Researcher: The binder covers an exposed strand and neighbouring aromatic side chains on a large polyvalent protein associated domain-containing protein from Bacillota, possibly a single domain of it.

Target: MEMSKFILHGDILSLQARIDGTDYRFGVKWKAPQKPYDETWELKSYCNILTGEKNLTEEQIRTFMDTINAKWNWNISDFEK

Starting 76-residue minibinder: QSELQIRRLMKEMFPILVPIVERVARELGVSGITPRLNKKGNEVEIDFDSKATAEAFDIVLGEFVRPAYKRLRELQ

The two are predicted to dock like this:
Amino acid sequence: MEMSKFILHGDILSLQARIDGTDYRFGVKWKAPQKPYDETWELKSYCNILTGEKNLTEEQIRTFMDTINAKWNWNISDFEK
Amino acid sequence: QSELQIRRLMKEMFPILVPIVERVARELGVSGITPRLNKKGNEVEIDFDSKATAEAFDIVLGEFVRPAYKRLRELQ
Repeated sequence: MEMSKFILHGDILSLQARIDGTDYRFGVKWKAPQKPYDETWELKSYCNILTGEKNLTEEQIRTFMDTINAKWNWNISDFEK
Repeated sequence: QSELQIRRLMKEMFPILVPIVERVARELGVSGITPRLNKKGNEVEIDFDSKATAEAFDIVLGEFVRPAYKRLRELQ
């Protein structure tokens, strides 16, 4: 998974990643913590940047979240539909 | 967040991002990292336009997110 771009718009951060030769854009949202040390991010959406399709498997989506959490400790929780 | 609040936040965050990018690019000896504030002023965007910039992506985003969190918390 190779990431090549990010876009910040308010509390939504868009990350562009290439998965199996296809570019996807993931929208993650910063979740304001109610307590110290509860900072998390939520995966809000994603799509193929060319087609708009949401055709990643649950495993591929989990791999994206695991990659981000391993790199930056963002505590991205389950994908919210 | 209102559109005015988003634009104000992006204007505050862009100057924070630029020196992070410049330092990381210099330290890693890479080019092709292009920070931009869009024409409407409501998005901060960075392209990392080669495989050689992959490490820079990780460092820049990791360092940028901490100040962004702090500022976003103050607005909420």

Modeller: Every structure here is computed, and every effect is a prediction about the interface rather than a measurement. The binder's second strand pairs with target Ser4, Phe6 and Leu8, while its helices cover Phe6, Leu8 and several tryptophans. Each design is compared with the best so far, the parent sequence.

Researcher: Does p.Gln1Phe + p.Phe48Trp reduce binding?

Modeller: Yes, predicted binding falls. Terminal Phe1 meets target Asp11, and Trp48 preserves the strand's contacts with target Ser4 and Phe6. Binder Phe57 loses target Ser4 and Lys5, perhaps displaced by the larger ring.

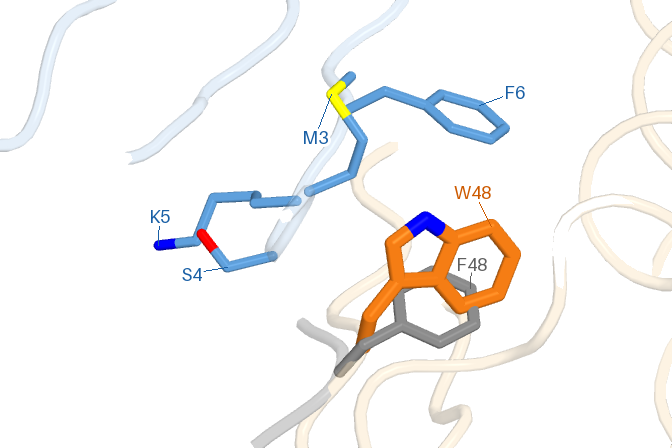
Binder p.Phe48Trp, old side chain gray and new orange, with target Ser4, Lys5 and Phe6 in blue. In every panel, a dashed line is a polar contact in that particular model; the description keeps to bonds found in a majority of the models.

Researcher: Is binding gained or reduced with p.Asp47Val + p.Phe64Tyr?

Modeller: Greatly reduced, in the prediction. Strand position 47 gives up its salt bridge to target Lys5, and helix position 64 leaves target Phe6 and Leu8. That greasy patch may not suit a hydroxyl.

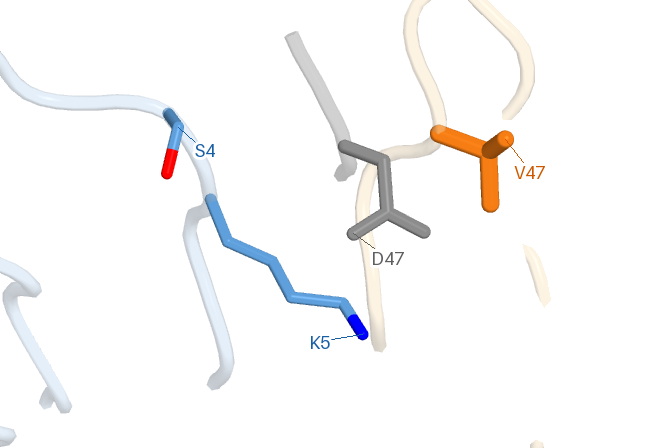
Binder p.Asp47Val with target Ser4 and Lys5.

Researcher: What would you expect from p.Val65Glu + p.Tyr69Ile?

Modeller: Weaker predicted binding. In the second helix, Glu65 loses valine's contact with target Trp41 and approaches target Glu39, probably repelling it. Ile69 still reaches target Trp30 and Trp41.

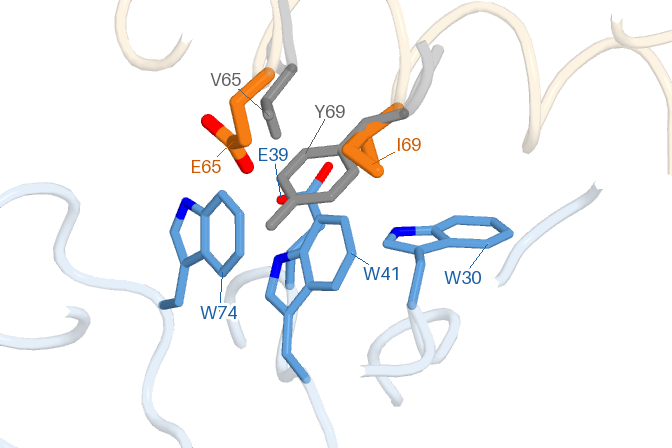
Binder p.Val65Glu + p.Tyr69Ile with target Trp30, Glu39, Trp41 and Trp74.

Researcher: Does p.Val44Trp + p.Phe57Trp reduce binding?

Modeller: Yes, modelled binding drops sharply. Strand residue Trp44 adds packing against target Leu8, but helix position 57 trades target Met3, Ser4, Lys5 and Trp72 for Leu13 and Trp74. The added bulk may reseat the binder.

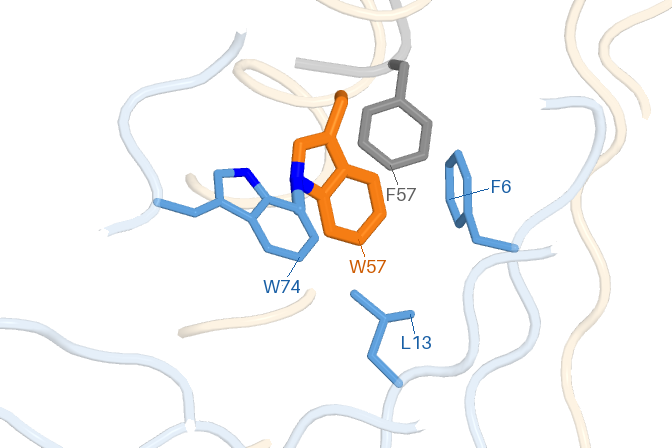
Binder p.Phe57Trp with target Phe6, Leu13 and Trp74, the old binder overlaid on the new pose.

Researcher: Is binding gained or reduced with p.Gln1Met + p.Tyr69Pro?

Modeller: Much reduced, as computed. Met1 settles against target Gly10 and Asp11, but position 69 lets go of target Trp30 and Trp41. Proline lacks a backbone hydrogen bond donor and may distort the helix.

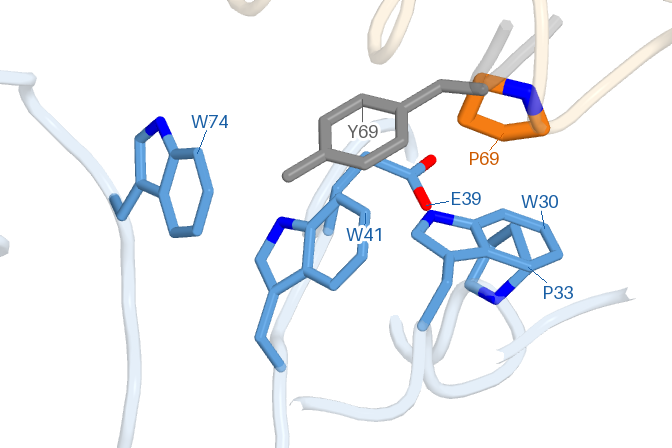
Binder p.Tyr69Pro with target Trp30, Glu39 and Trp41.

Researcher: What should p.Leu61Pro + p.Leu72Phe do to binding?

Modeller: I expect it to weaken greatly. Pro61, in the second helix, keeps target Phe6 and Trp72 but lacks leucine's reach to Leu13 and Trp74. Further along, binder position 72 loses target Asp11.

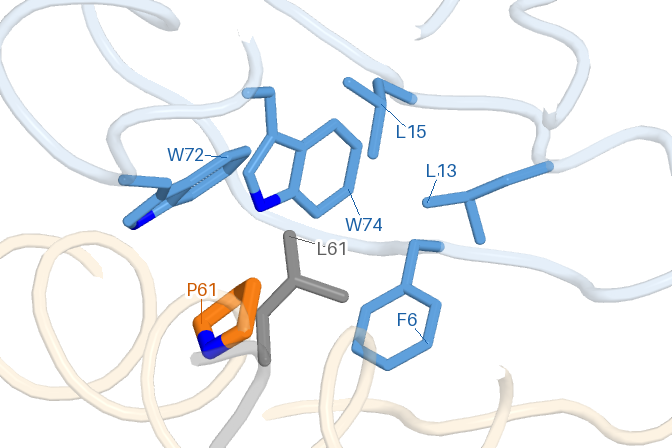
Binder p.Leu61Pro with target Phe6, Leu13, Trp72 and Trp74.

Researcher: Does p.Gln1Met + p.Ile46Ala reduce binding?

Modeller: No, predicted binding increases greatly, and this becomes the parent sequence. Met1 rests against target Gly10, which glutamine only grazes. Ala46 retains isoleucine's backbone hydrogen bond and packing with target Phe6. A smaller side chain might let the strands sit more comfortably, but the contacts hardly explain the gain, and neither replacement is tested alone.

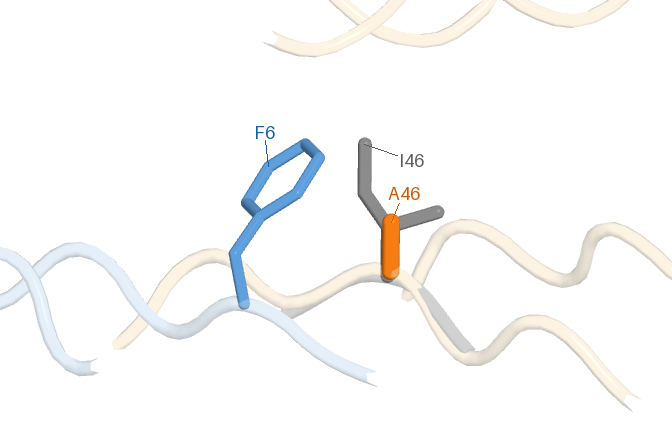
Binder p.Ile46Ala with target Phe6.

Researcher: Is binding gained or reduced with p.Met10Phe + p.Tyr69Phe?

Modeller: Sharply reduced, in the model. Phe10 adds target Gly10, and Phe69 adds target Leu8 and Asp11. However, binder Ile6, Leu9 and Leu17 each lose a contact, suggesting that the first helix, which carries position 10, shifts.

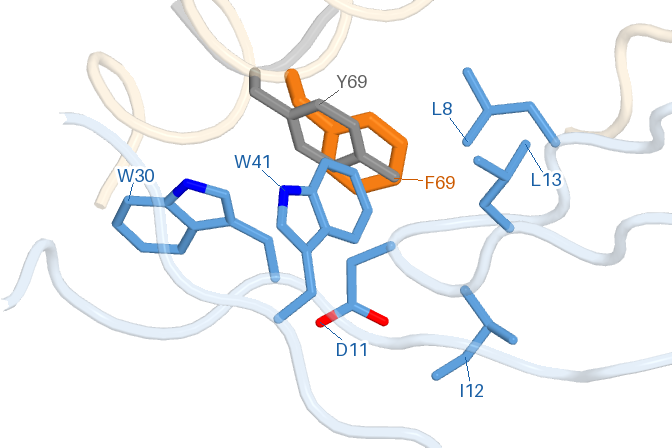
Binder p.Tyr69Phe with target Leu8, Asp11, Trp30 and Trp41.

Researcher: What do you expect of p.Asn42Asp + p.Tyr69Pro?

Modeller: Far weaker predicted binding. In the parent sequence, loop residue Asn42 touches target His9, and Tyr69 covers target Trp30 and Trp41. This design cannot be placed reliably, so its contacts are unknown; helix disruption is one possible cause.

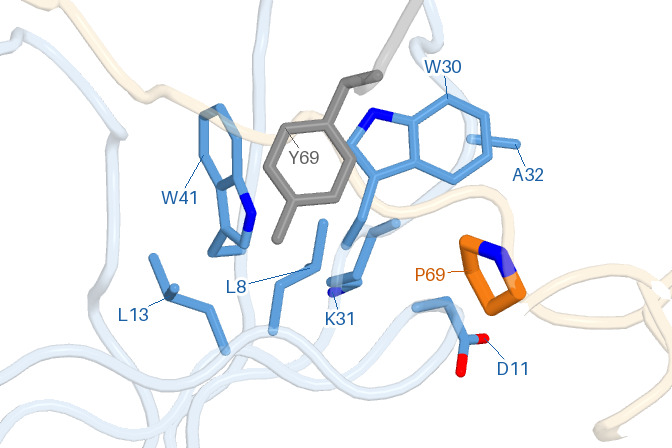
Binder p.Tyr69Pro, overlaid on the earlier pose, with target Trp30 and Trp41.

Researcher: Does p.Ala46Gln + p.Leu72Arg reduce binding?

Modeller: Yes, computed binding falls steeply, although Arg72 adds a salt bridge to target Asp11. Gln46 still pairs with target Phe6, but binder Leu17 loses that ring, possibly through crowding. A new charge pair need not mean a better interface.

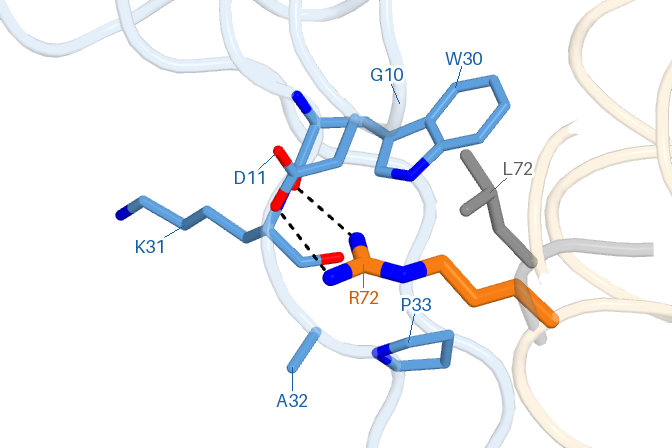
Binder p.Leu72Arg with target Asp11 and Trp30.

Researcher: Is binding gained or reduced with p.Phe57Trp + p.Phe64Trp?

Modeller: Heavily reduced, by prediction. Position 57 keeps only target Phe6 from its broad footprint, while position 64 loses Phe6 and keeps target Leu8. Tryptophan seems to fit these helix sites less well than phenylalanine.

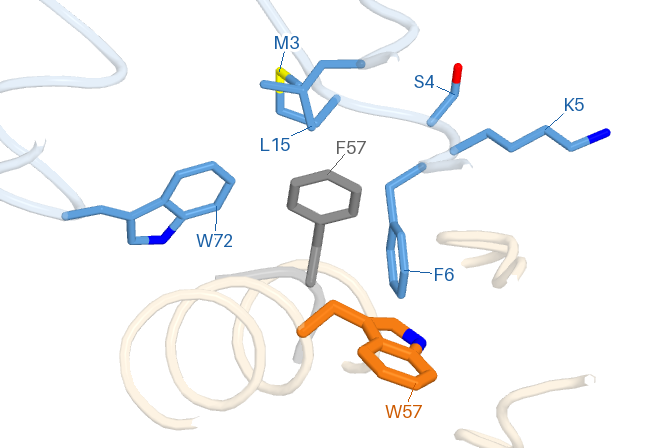
Binder p.Phe57Trp with target Met3, Ser4, Lys5, Phe6 and Trp72.

Researcher: How would p.Glu45Asp + p.Phe48Asn affect binding?

Modeller: A large loss is predicted. The shorter Asp45 misses the salt bridge to target Lys5. Asn48 hydrogen bonds to that lysine's backbone but drops the backbone pairing with target Ser4, probably loosening the joined strands.

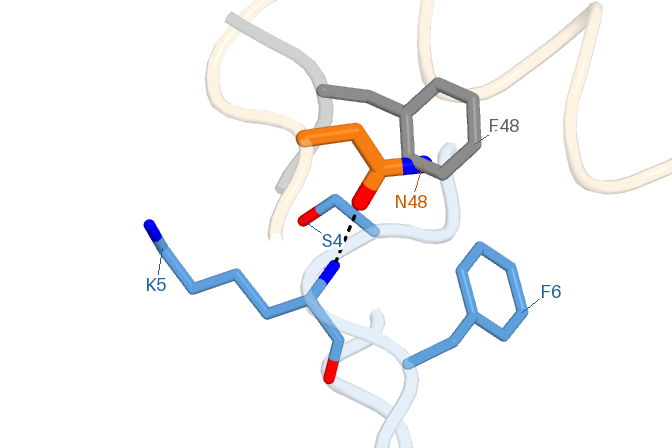
Binder p.Phe48Asn with target Ser4, Lys5 and Phe6.

Researcher: Does p.Val44Tyr + p.Asp47Tyr reduce binding?

Modeller: Yes, modelled binding is much weaker. Tyr44 adds packing against target Leu8, while Tyr47 touches target Lys5 without aspartate's salt bridge. Two large rings may be too much for this strand, though the contacts leave the cause open.

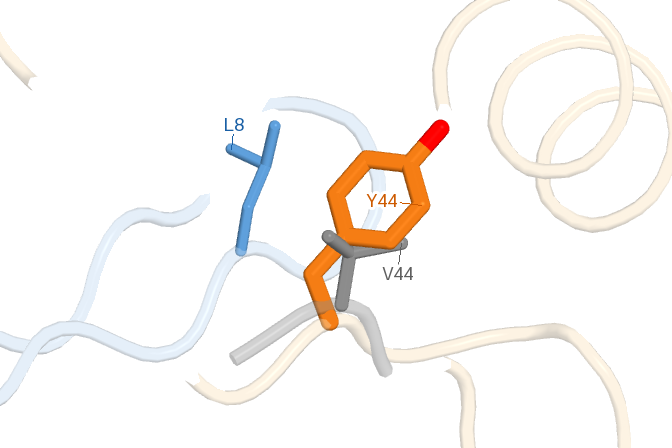
Binder p.Val44Tyr with target Leu8.

Researcher: Is binding gained or reduced with p.Ile6Tyr + p.Gly62Ile?

Modeller: Greatly reduced, as modelled. Tyr6 keeps target His9 and Gly10 and adds a hydrogen bond to the glycine's backbone. Ile62, in the second helix, finds no stable partner. Binder Met1, Leu9 and Met10 lose contacts, suggesting a displaced first helix.

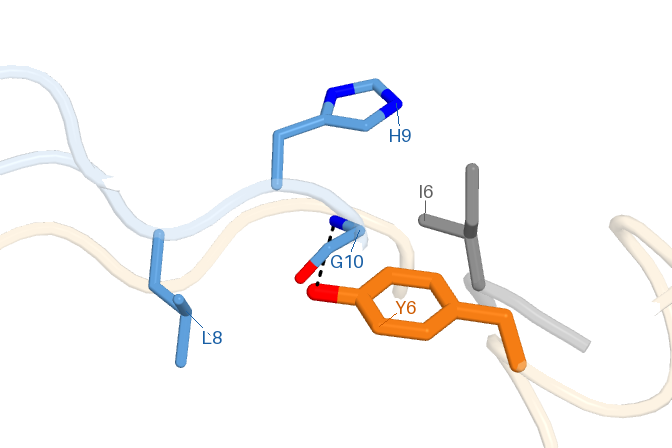
Binder p.Ile6Tyr with target Leu8, His9 and Gly10.

Researcher: What would you expect from p.Ala46Leu + p.Phe64Tyr?

Modeller: Weaker computed binding. Leu46 preserves alanine's contacts with target Phe6, but Tyr64 again comes away from target Phe6 and Leu8, consistent with the cost of burying a hydroxyl.

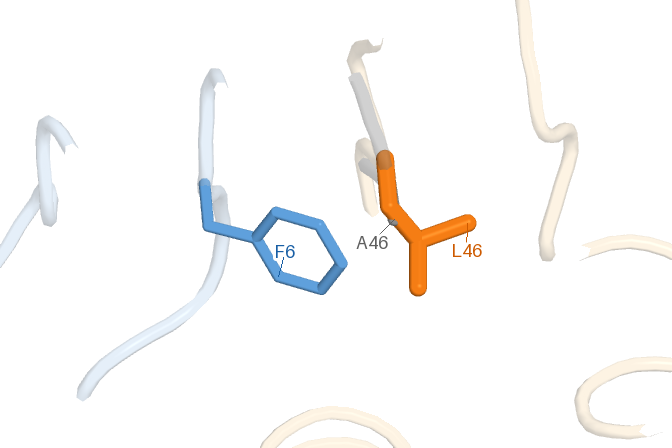
Binder p.Ala46Leu with target Phe6.

Researcher: Does p.Val44Glu + p.Phe57Tyr reduce binding?

Modeller: Yes, predicted binding drops drastically, with no trustworthy placement to interpret. Val44 pairs with target Leu8 and Phe57 lies against target Phe6 and Trp72, so adding charge and polarity near these hydrophobic residues may be costly.

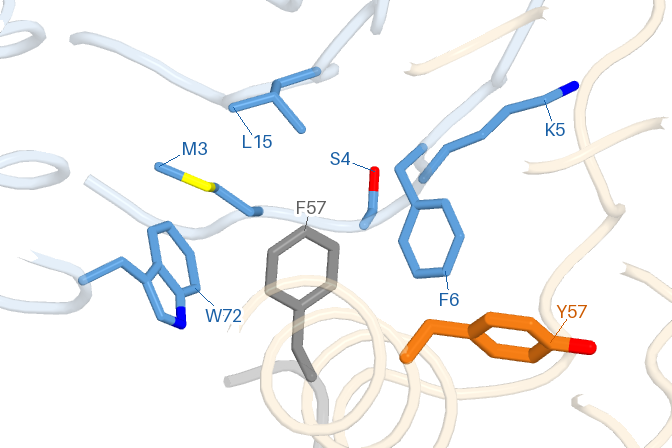
Binder p.Phe57Tyr, overlaid on the earlier pose, with target Met3, Phe6 and Trp72.

Researcher: Is binding gained or reduced with p.Asp47Glu + p.Tyr69Thr?

Modeller: Gained, in the prediction, and both replacements join the parent sequence. Thr69 keeps target Trp30 and Trp41 and adds a hydrogen bond to Glu39. Its methyl and hydroxyl plausibly suit this aromatic and acidic patch. Glu47 touches target Lys5 without the salt bridge, so that bridge appears dispensable here. Neither replacement can take sole credit.

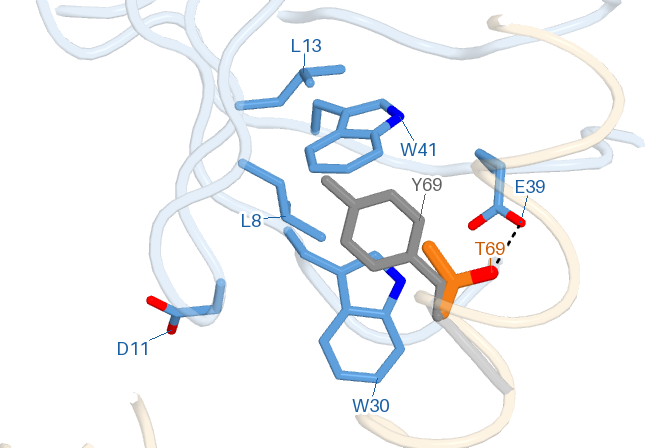
Binder p.Tyr69Thr with target Trp30, Glu39 and Trp41.

Researcher: What should p.Met1His + p.Leu17Phe do to binding?

Modeller: I expect it to weaken greatly. In the first helix, Phe17 engages target Phe6, which leucine now only brushes. His1 loses methionine's hold on target Gly10 and Asp11, and binder Leu9 also leaves Gly10, so coverage of that loop may matter more.

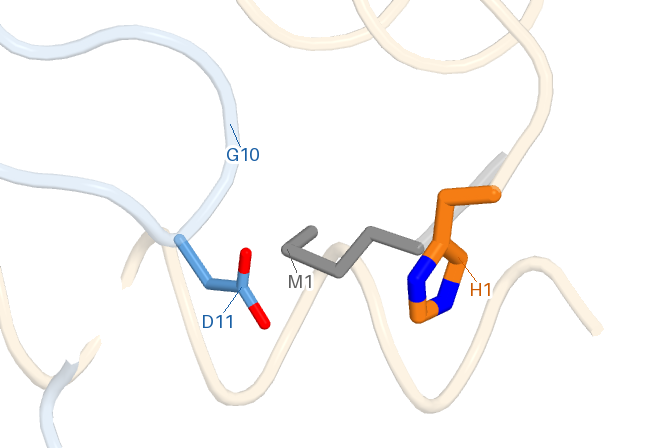
Binder p.Met1His with target Gly10 and Asp11.

Researcher: Does p.Met10Ile + p.Glu47Asp reduce binding?

Modeller: No, predicted binding roughly holds, and the parent sequence stays. Ile10 covers target Leu8 as methionine does, and Asp47 restores the salt bridge to target Lys5. Either acid seems acceptable, hinting that Thr69 drives the earlier gain, although Ile10 complicates the comparison.

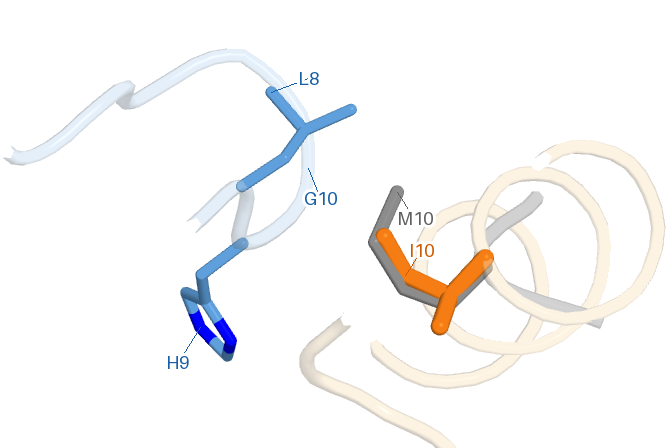
Binder p.Met10Ile with target Leu8, His9 and Gly10.

Researcher: Which design is best overall?

Modeller: The one carrying p.Gln1Met + p.Ile46Ala + p.Asp47Glu + p.Tyr69Thr, predicted to bind far better than the start, with a confidently modelled interface.

Its sequence: MSELQIRRLMKEMFPILVPIVERVARELGVSGITPRLNKKGNEVEAEFDSKATAEAFDIVLGEFVRPATKRLRELQ

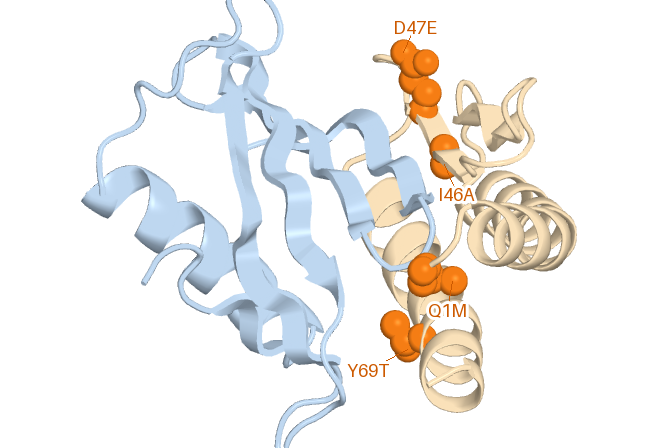
The final complex, target pale blue and binder pale orange, with side chains changed from the start as orange spheres.

Researcher: What does this target want from a binder?

Modeller: The predictions favor backbone pairing from binder positions 44, 46 and 48 to target Leu8, Phe6 and Ser4, with valine, a small alanine and phenylalanine respectively. Beside target Lys5, they favor glutamate at 45 and either acid at 47. Hydrophobic binder Phe57, Leu61 and Phe64 surround target Phe6, and binder Asp58 pairs with target Lys71. Methionine or isoleucine at 10 covers target Leu8, Met1 meets the target's Gly10 loop, and Thr69 suits target Trp30, Glu39 and Trp41.

Because replacements come in pairs, individual blame is tentative. Still, the predictions disfavor proline in the second helix, larger or hydroxylated rings at 57 and 64, bulk at 44 and 46, and negative charge beside target Glu39.